Nanobody mutations against a DUF2524 domain-containing protein from Bacillus

Target, the DUF2524 domain-containing protein: MELVQERKDDLNKKVMDKVQQLQVKFTQERTVELNDEMKQAMEEKIILESFISEQEGTIPDVVLVTLKQKIRRLNSDIKVCEARLKAYK
Binder, the starting nanobody: QVQLQESGGGSVQAGGSLRLSCVASGSGFEFFLVDWYRQAPGKQRELVAGIFTGRFIRYGDFVKGRFTISRDNAKNTVYLQMDSLKPEDTAVYYCAARDLLSDDISFSYWGHGTQVTVSS

A model of the two together, with the target as the first chain:
């Protein structure tokens, strides 16, 4: 009698196949989210850099420091997103 | 290294249209800020249009709605649709790209240029 154990093995394979399918879908969705998050940070950085460049010499020092601090934070966010994307490869 | 190849230039009469293409080599195209510049003889190079994402597009003031920039990431290509062309649009048009993931995002890769000539 091919037994309850073979049917349990078949069920376990079906479950593991489904888990793998869900993991692939989750990874794809997270990759899309990280790409968009990274692109949004890049867009903000370009805007701030362009503003600083266009207004060079007219920006009060305290404002300029704040803008540069934001750019540093955006650079860090981009690096984190890039590192997390590399982990999925 | 990134290599850019422009195409689609040529001669047209005033009021005509041309579509320029810029094809990029390599991976990571989705993270490129791609610009079109132009330079007429004896003049400084000037920004025509730039695109990063579909929501991040810029045009030079002289364009005044006559040109449209777009991109197709599946083909690694940026397009410049130029309508209502004027003789003053005569120039060499250059594609330039900045890799926004690069450590040196001030560096631009440049194509060889494509000539656009608009006759009155």
């Amino acid at each position: 009698m091919e037994l309850v154990q073979e049917r349990k093995d078949d069920l376990n394979k079906k479950v593991m196949d489904k888990v793998q399918q869900l993991q692939v879908k989750f990874t794809q969705e997270r990759t899309v989210e990280l790409n968009d998050e990274m692109k949004q940070a890049m867009e903000e950085k370009i805007i701030l850099e362009s503003f600083i460049s266009e207004q060079e010499g007219t920006i009060p020092d305290v404002v300029l420091v704040t803008l540069k601090q934001k750019i540093r934070r955006l650079n860090s966010d981009i690096k984190v997103c890039e590192a997390r994307l590399k982990a999925y490869k | 290294q990134v290599q850019l190849q422009e195409s689609g230039g040529g001669s047209v009469q005033a009021g005509g249209s041309l579509r320029l293409s810029c094809v990029a080599s390599g991976s990571g195209f989705e993270f490129f800020l791609v610009d079109w510049y132009r330079q007429a003889p004896g003049k400084q190079r000037e920004l025509v249009a730039g695109i990063f994402t579909g929501r991040f597009i810029r045009y030079g003031d002289f364009v005044k709605g006559r040109f449209t920039i777009s991109r197709d990431n599946a083909k690694n290509t940026v397009y410049l649709q130029m309508d209502s062309l004027k003789p003053e649009d005569t120039a060499v048009y250059y594609c330039a790209a900045r890799d926004l993931l690069s450590d040196d995002i001030s560096f631009s890769y440049w194509g060889h240029g494509t000539q656009v000539t608009v006759s009155s």

Every structure and every binding outcome described here was calculated, and none was measured in the laboratory.

1. The first mutation, F56R, was made in CDR2 of the starting nanobody, which served as the template. The mutant ranked far lower in predicted affinity, so the template stayed as it was. F56 had packed against E43, I46 and I47 of the target, a patch with two greasy isoleucines. For R56 the model settled on no reliable position at all. A likely reason is that a charged side chain is a poor partner for isoleucine.

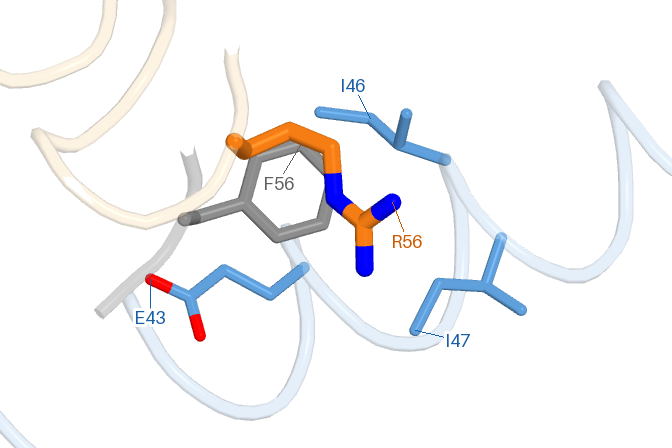
F56R, with the old side chain in gray, the new one in orange and target residues E43, I46 and I47 in blue. In every panel, a dashed line is a polar contact in that particular model; only those that persist from model to model count as bonds in the text.

2. The next mutant joined L33R in CDR1 to L100V in CDR3. Its predicted affinity fell sharply, and the template was kept. In the template, L33 only grazed the target's I46, while L100 packed against M42 and I46. Neither R33 nor V100 was placed with any confidence. Putting a charge beside I46 and shortening the leucine may both have hurt, but the pair was tested together, so the loss cannot be assigned to either one.

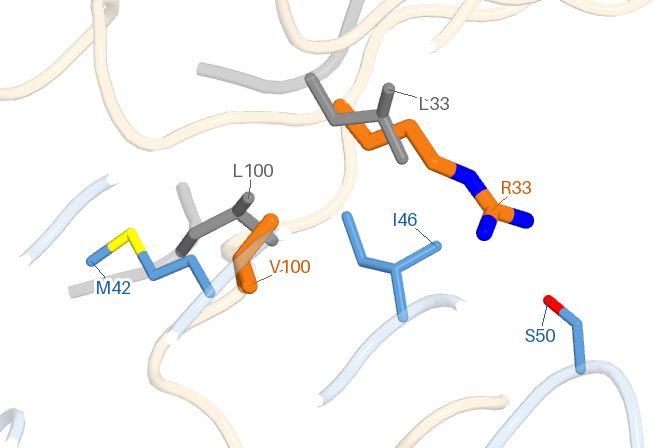
L33R + L100V, shown with target residues M42, I46 and S50.

3. F56Y returned to position 56 in CDR2, this time exchanging one aromatic ring for another. The mutant ranked far higher in predicted affinity and became the new template. Y56 still packed against I46 and I47 of the target, though no longer against E43. Around it, the binder's L33 and F52 now packed on I46, and T53 packed on E43. Tyrosine probably suited the site because it kept a ring against the isoleucines while adding a polar hydroxyl.

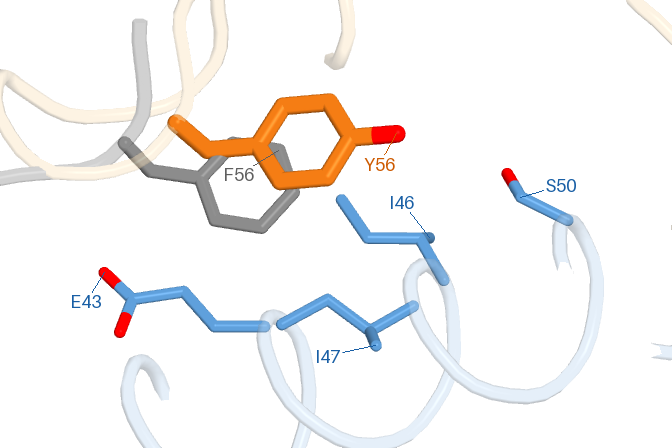
F56Y, shown with target residues E43, I46, I47 and S50.

4. F52L, also in CDR2, replaced an aromatic side chain with a smaller aliphatic one. Predicted affinity fell, and the template carrying Y56 was retained. F52 had reached four target residues: K39, M42, E43 and I46. L52 held on to M42 and E43 only. A new hydrogen bond from the backbone of the binder's L101 to the target's K79 did not make up the difference. The smaller side chain presumably covered too little of the surface.

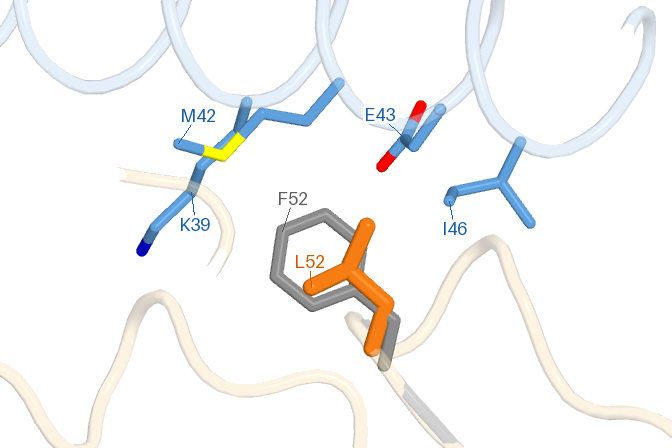
F52L, shown with target residues K39, M42, E43 and I46.

5. Y56T put a small polar side chain where the template had its tyrosine. The mutant ranked lower in predicted affinity and was not carried forward. Y56 had packed against both I46 and I47 of the target, whereas T56 reached only I46. The neighboring R55 of the binder also stopped packing on E43. Threonine has no ring and much less bulk, which probably explains the weaker hold on the isoleucines.

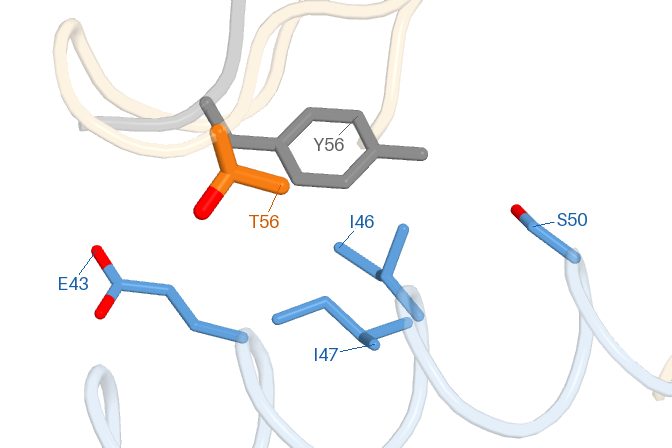
Y56T, shown with target residues E43, I46, I47 and S50.

6. F31Y + T53Y placed a tyrosine in CDR1 and another in CDR2. This mutant came out lower in predicted affinity, so the template did not change. Y31 kept the packing of F31 on M38, K39 and M42 of the target and gained a hydrogen bond to N35. T53, by contrast, had hydrogen-bonded to E43 and packed on it, and Y53 packed on K39 instead. Losing the polar contact with E43 may have outweighed the gain at N35, although neither mutation was tested alone.

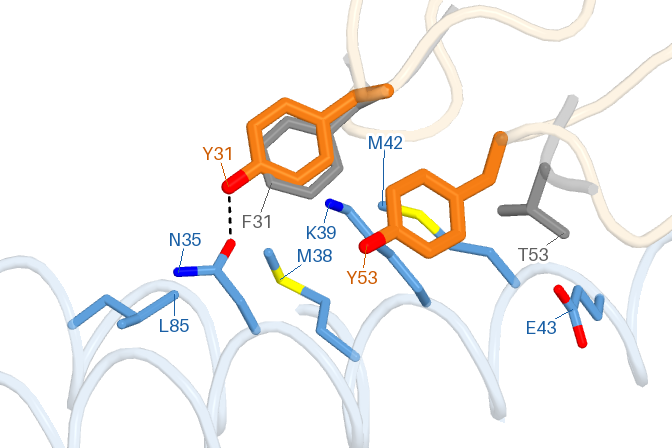
F31Y + T53Y, shown with target residues N35, M38, K39, M42, E43 and L85.

7. F52V trimmed the CDR2 phenylalanine further than leucine had. The mutant ranked far lower in predicted affinity, and the template stood. Where F52 had packed on K39, M42, E43 and I46 of the target, V52 made only faint contact with E43 and I46. The damage spread: the binder's E30 lost both its packing and its salt bridge with K39, and L33 came away from I46. Valine is probably too short to fill this space.

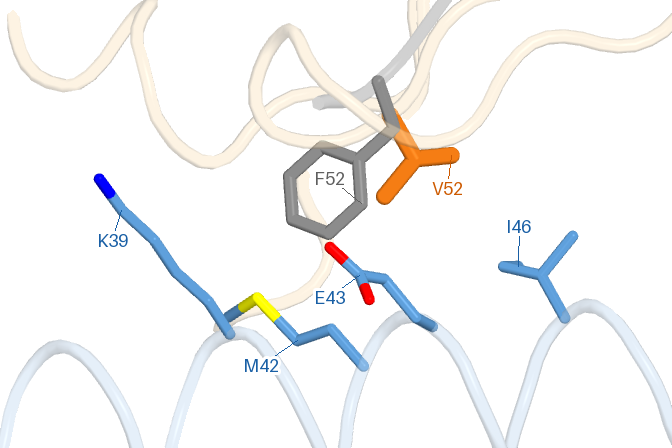
F52V, shown with target residues K39, M42, E43 and I46.

8. L100T changed a greasy CDR3 side chain to a polar one of smaller size. Predicted affinity dropped a long way, and the template was kept. L100 had packed on M42 and I46 of the target, while T100 kept only I46. Nearby, the binder's L101 lost its packing on M38 and E82. R98 also moved away from the target's K45, which carries the same charge, yet that apparent relief did not rescue the mutant. The likeliest cause is the loss of greasy surface against M42.

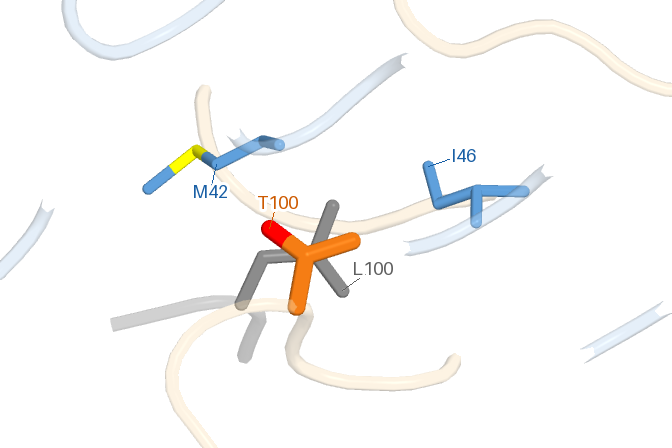
L100T, shown with target residues M42 and I46.

9. E30Q in CDR1 was combined with S102V in CDR3. The mutant ranked about level with the template in predicted affinity and was not adopted. E30 had packed on the target's K39 and formed a salt bridge with it. Q30 kept the packing and replaced the salt bridge with a hydrogen bond, which may be why so little changed. Residue 102 touched K45 only lightly before and after. A salt bridge between the binder's D103 and the target's K79 also disappeared, without a clear penalty.

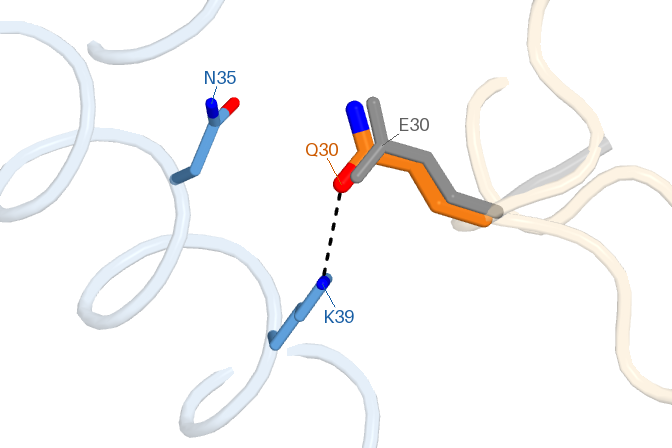
E30Q, shown with target residues N35 and K39.

10. F31Y appeared again, now joined to L101R in CDR3. The mutant ranked higher in predicted affinity and became the template. Y31 packed on N35, M38, K39 and M42 of the target and hydrogen-bonded to N35. R101 gave up M38 but still packed on M42 and E82, where its positive charge plausibly suits the glutamate. Elsewhere in the binder, E30 gained a hydrogen bond to N35, D103 packed on N75 and I105 packed on E49, while the D103 salt bridge with K79 was lost. The gain belongs to the pair, since neither mutation was isolated.

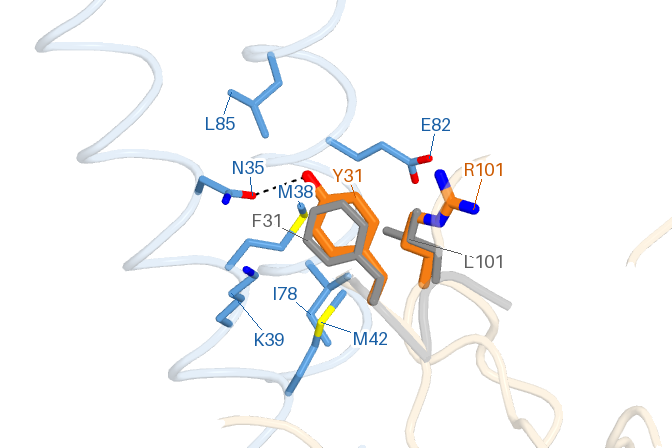
F31Y + L101R, shown with target residues N35, M38, K39, M42, I78, E82 and L85.

11. S108Y introduced a large aromatic side chain late in CDR3. Predicted affinity was essentially unchanged, and the template remained. Neither S108 nor Y108 made a lasting contact with the target. The position seems to lie outside the working interface, so added bulk had nothing to grip.

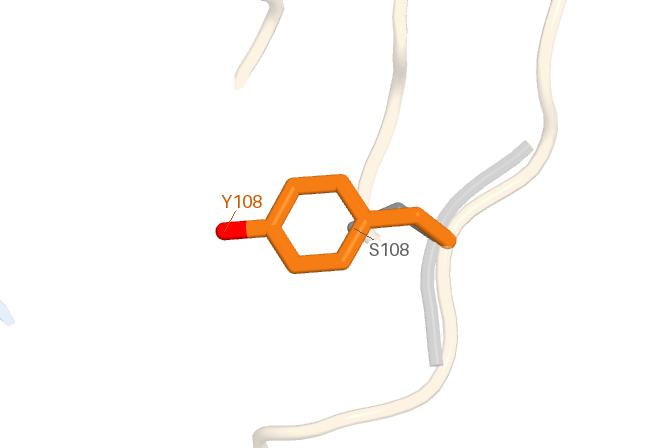
S108Y, where no target residue is close enough to be drawn.

12. S102D + I105P altered two CDR3 positions at once. The mutant ranked level with the template, which was kept. The backbone of S102 had hydrogen-bonded to the target's K45, but D102 only brushed against that lysine. I105 had packed on E49, and P105 scarcely reached it. Both contacts weakened with no visible cost, which suggests that neither contributed much.

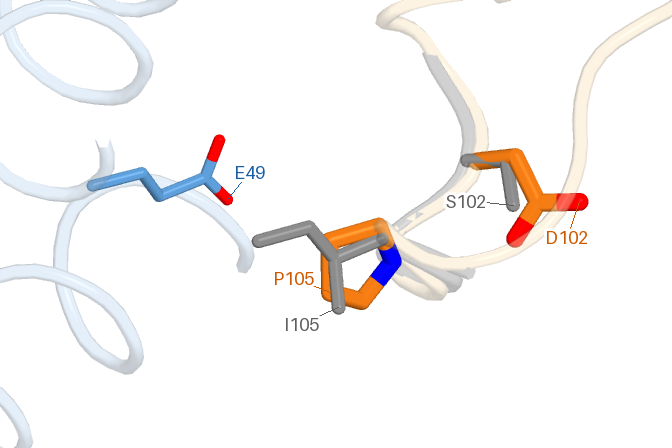
S102D + I105P, shown with target residue E49.

13. S102D was then tested by itself. Predicted affinity again held steady, and the template did not change. As in the double mutant, the backbone hydrogen bond to the target's K45 gave way to slight contact. Aspartate carries a charge opposite to lysine's, but no salt bridge appeared, which may be why the swap brought no gain.

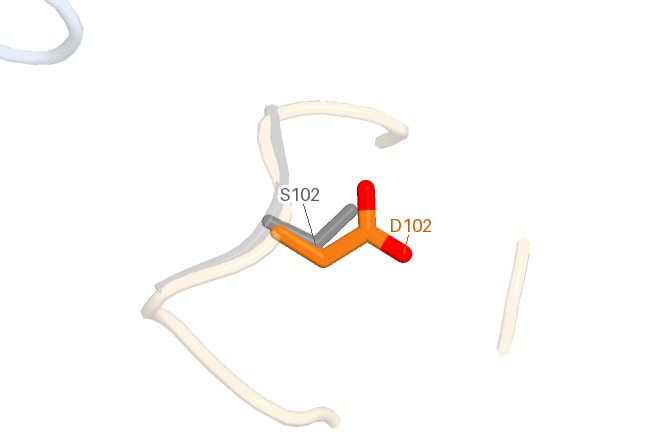
S102D, where no target residue is close enough to be drawn.

14. I105P, the other half of that pair, was also made alone. It too left the predicted ranking about where it was, and the template was retained. The packing of I105 on the target's E49 shrank to a light touch with P105. The binder's R55 picked up a salt bridge with D36, but no net benefit followed. A greasy side chain beside a glutamate was probably worth little to begin with.

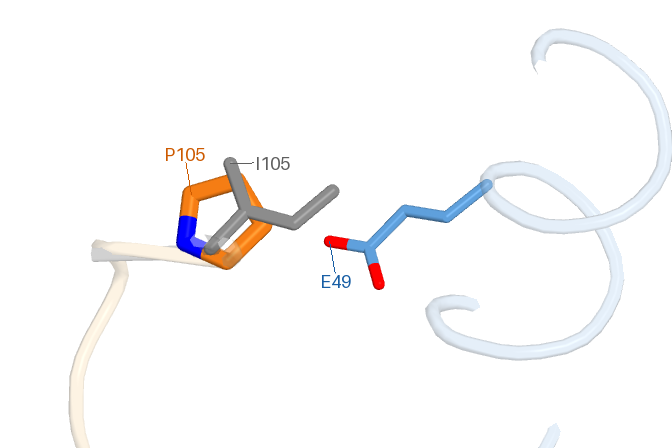
I105P, shown with target residue E49.

15. F52P put a compact, rigid residue at the CDR2 phenylalanine position. The mutant ranked lower in predicted affinity, and the template was kept. P52 still packed on E43 and I46 of the target but lost K39 and M42. The binder's E30 lost its hydrogen bond to N35, and L33 lost its packing on I46. T53 and Y56 gained backbone hydrogen bonds to E43, and T53 exchanged its packing on E43 for packing on K39. These gains evidently did not replace the broad contact of the aromatic ring.

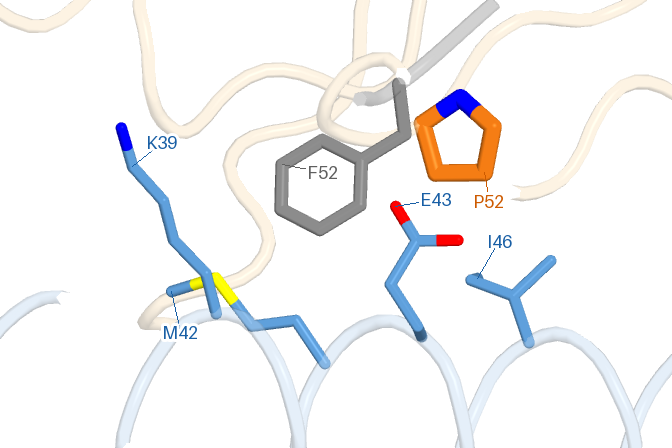
F52P, shown with target residues K39, M42, E43 and I46.

16. S102D + S106D added two negative charges to CDR3. Predicted affinity stayed about the same, and the template was not replaced. D102 once more exchanged the backbone hydrogen bond to the target's K45 for slight contact. Residue 106 made no lasting contact as either serine or aspartate, which fits the flat result.

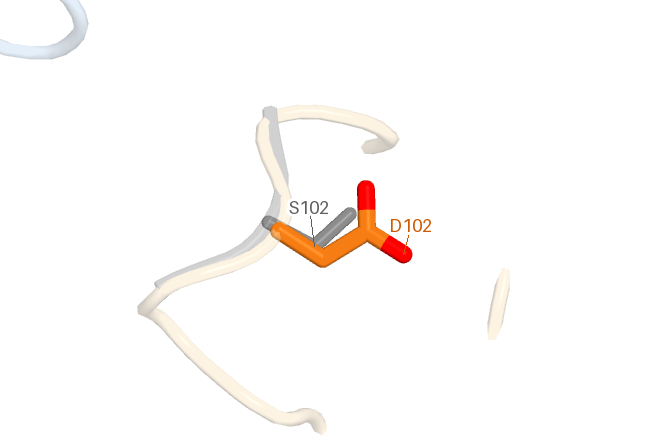
S102D from this double mutant, where no target residue is close enough to be drawn.

The best design overall was the template set in trial 10, which carries F31Y + F56Y + L101R and ranked far higher in predicted affinity than the starting nanobody.

Final nanobody: QVQLQESGGGSVQAGGSLRLSCVASGSGFEYFLVDWYRQAPGKQRELVAGIFTGRYIRYGDFVKGRFTISRDNAKNTVYLQMDSLKPEDTAVYYCAARDLRSDDISFSYWGHGTQVTVSS

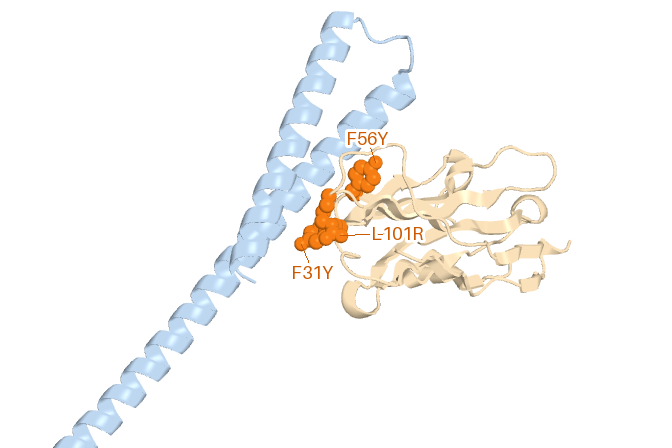
The whole final complex, with the target in pale blue, the binder in pale orange and the side chains that differ from the start as orange spheres.

What this target wants from a binder

The predictions favor a binder that lays greasy and aromatic side chains along M42, I46 and I47 of the target and places polar or charged groups against the residues around them. Position 56 calls for an aromatic side chain, with tyrosine ahead of phenylalanine; arginine and threonine both ranked below the templates they replaced. Position 52 calls for phenylalanine, since leucine, valine and proline all lost its contact with K39 and ranked lower. Position 100 calls for leucine: threonine was much worse, and valine failed only in company with L33R, so its own effect is unknown.

Tyrosine at 31 and arginine at 101 are favored as a pair, facing N35 and E82 respectively. Tyrosine at 31 did not help when T53Y came with it, which hints that T53 is best left to bond with E43. At position 30, glutamate or glutamine seems able to engage K39, though glutamine was tried only alongside S102V.

Positions 102 and 105 tolerated change, and 106 and 108 made no lasting contact, so mutations there offer little. The main things to avoid are a charge facing the isoleucines and any shrinking of the side chains at 52, 56 and 100.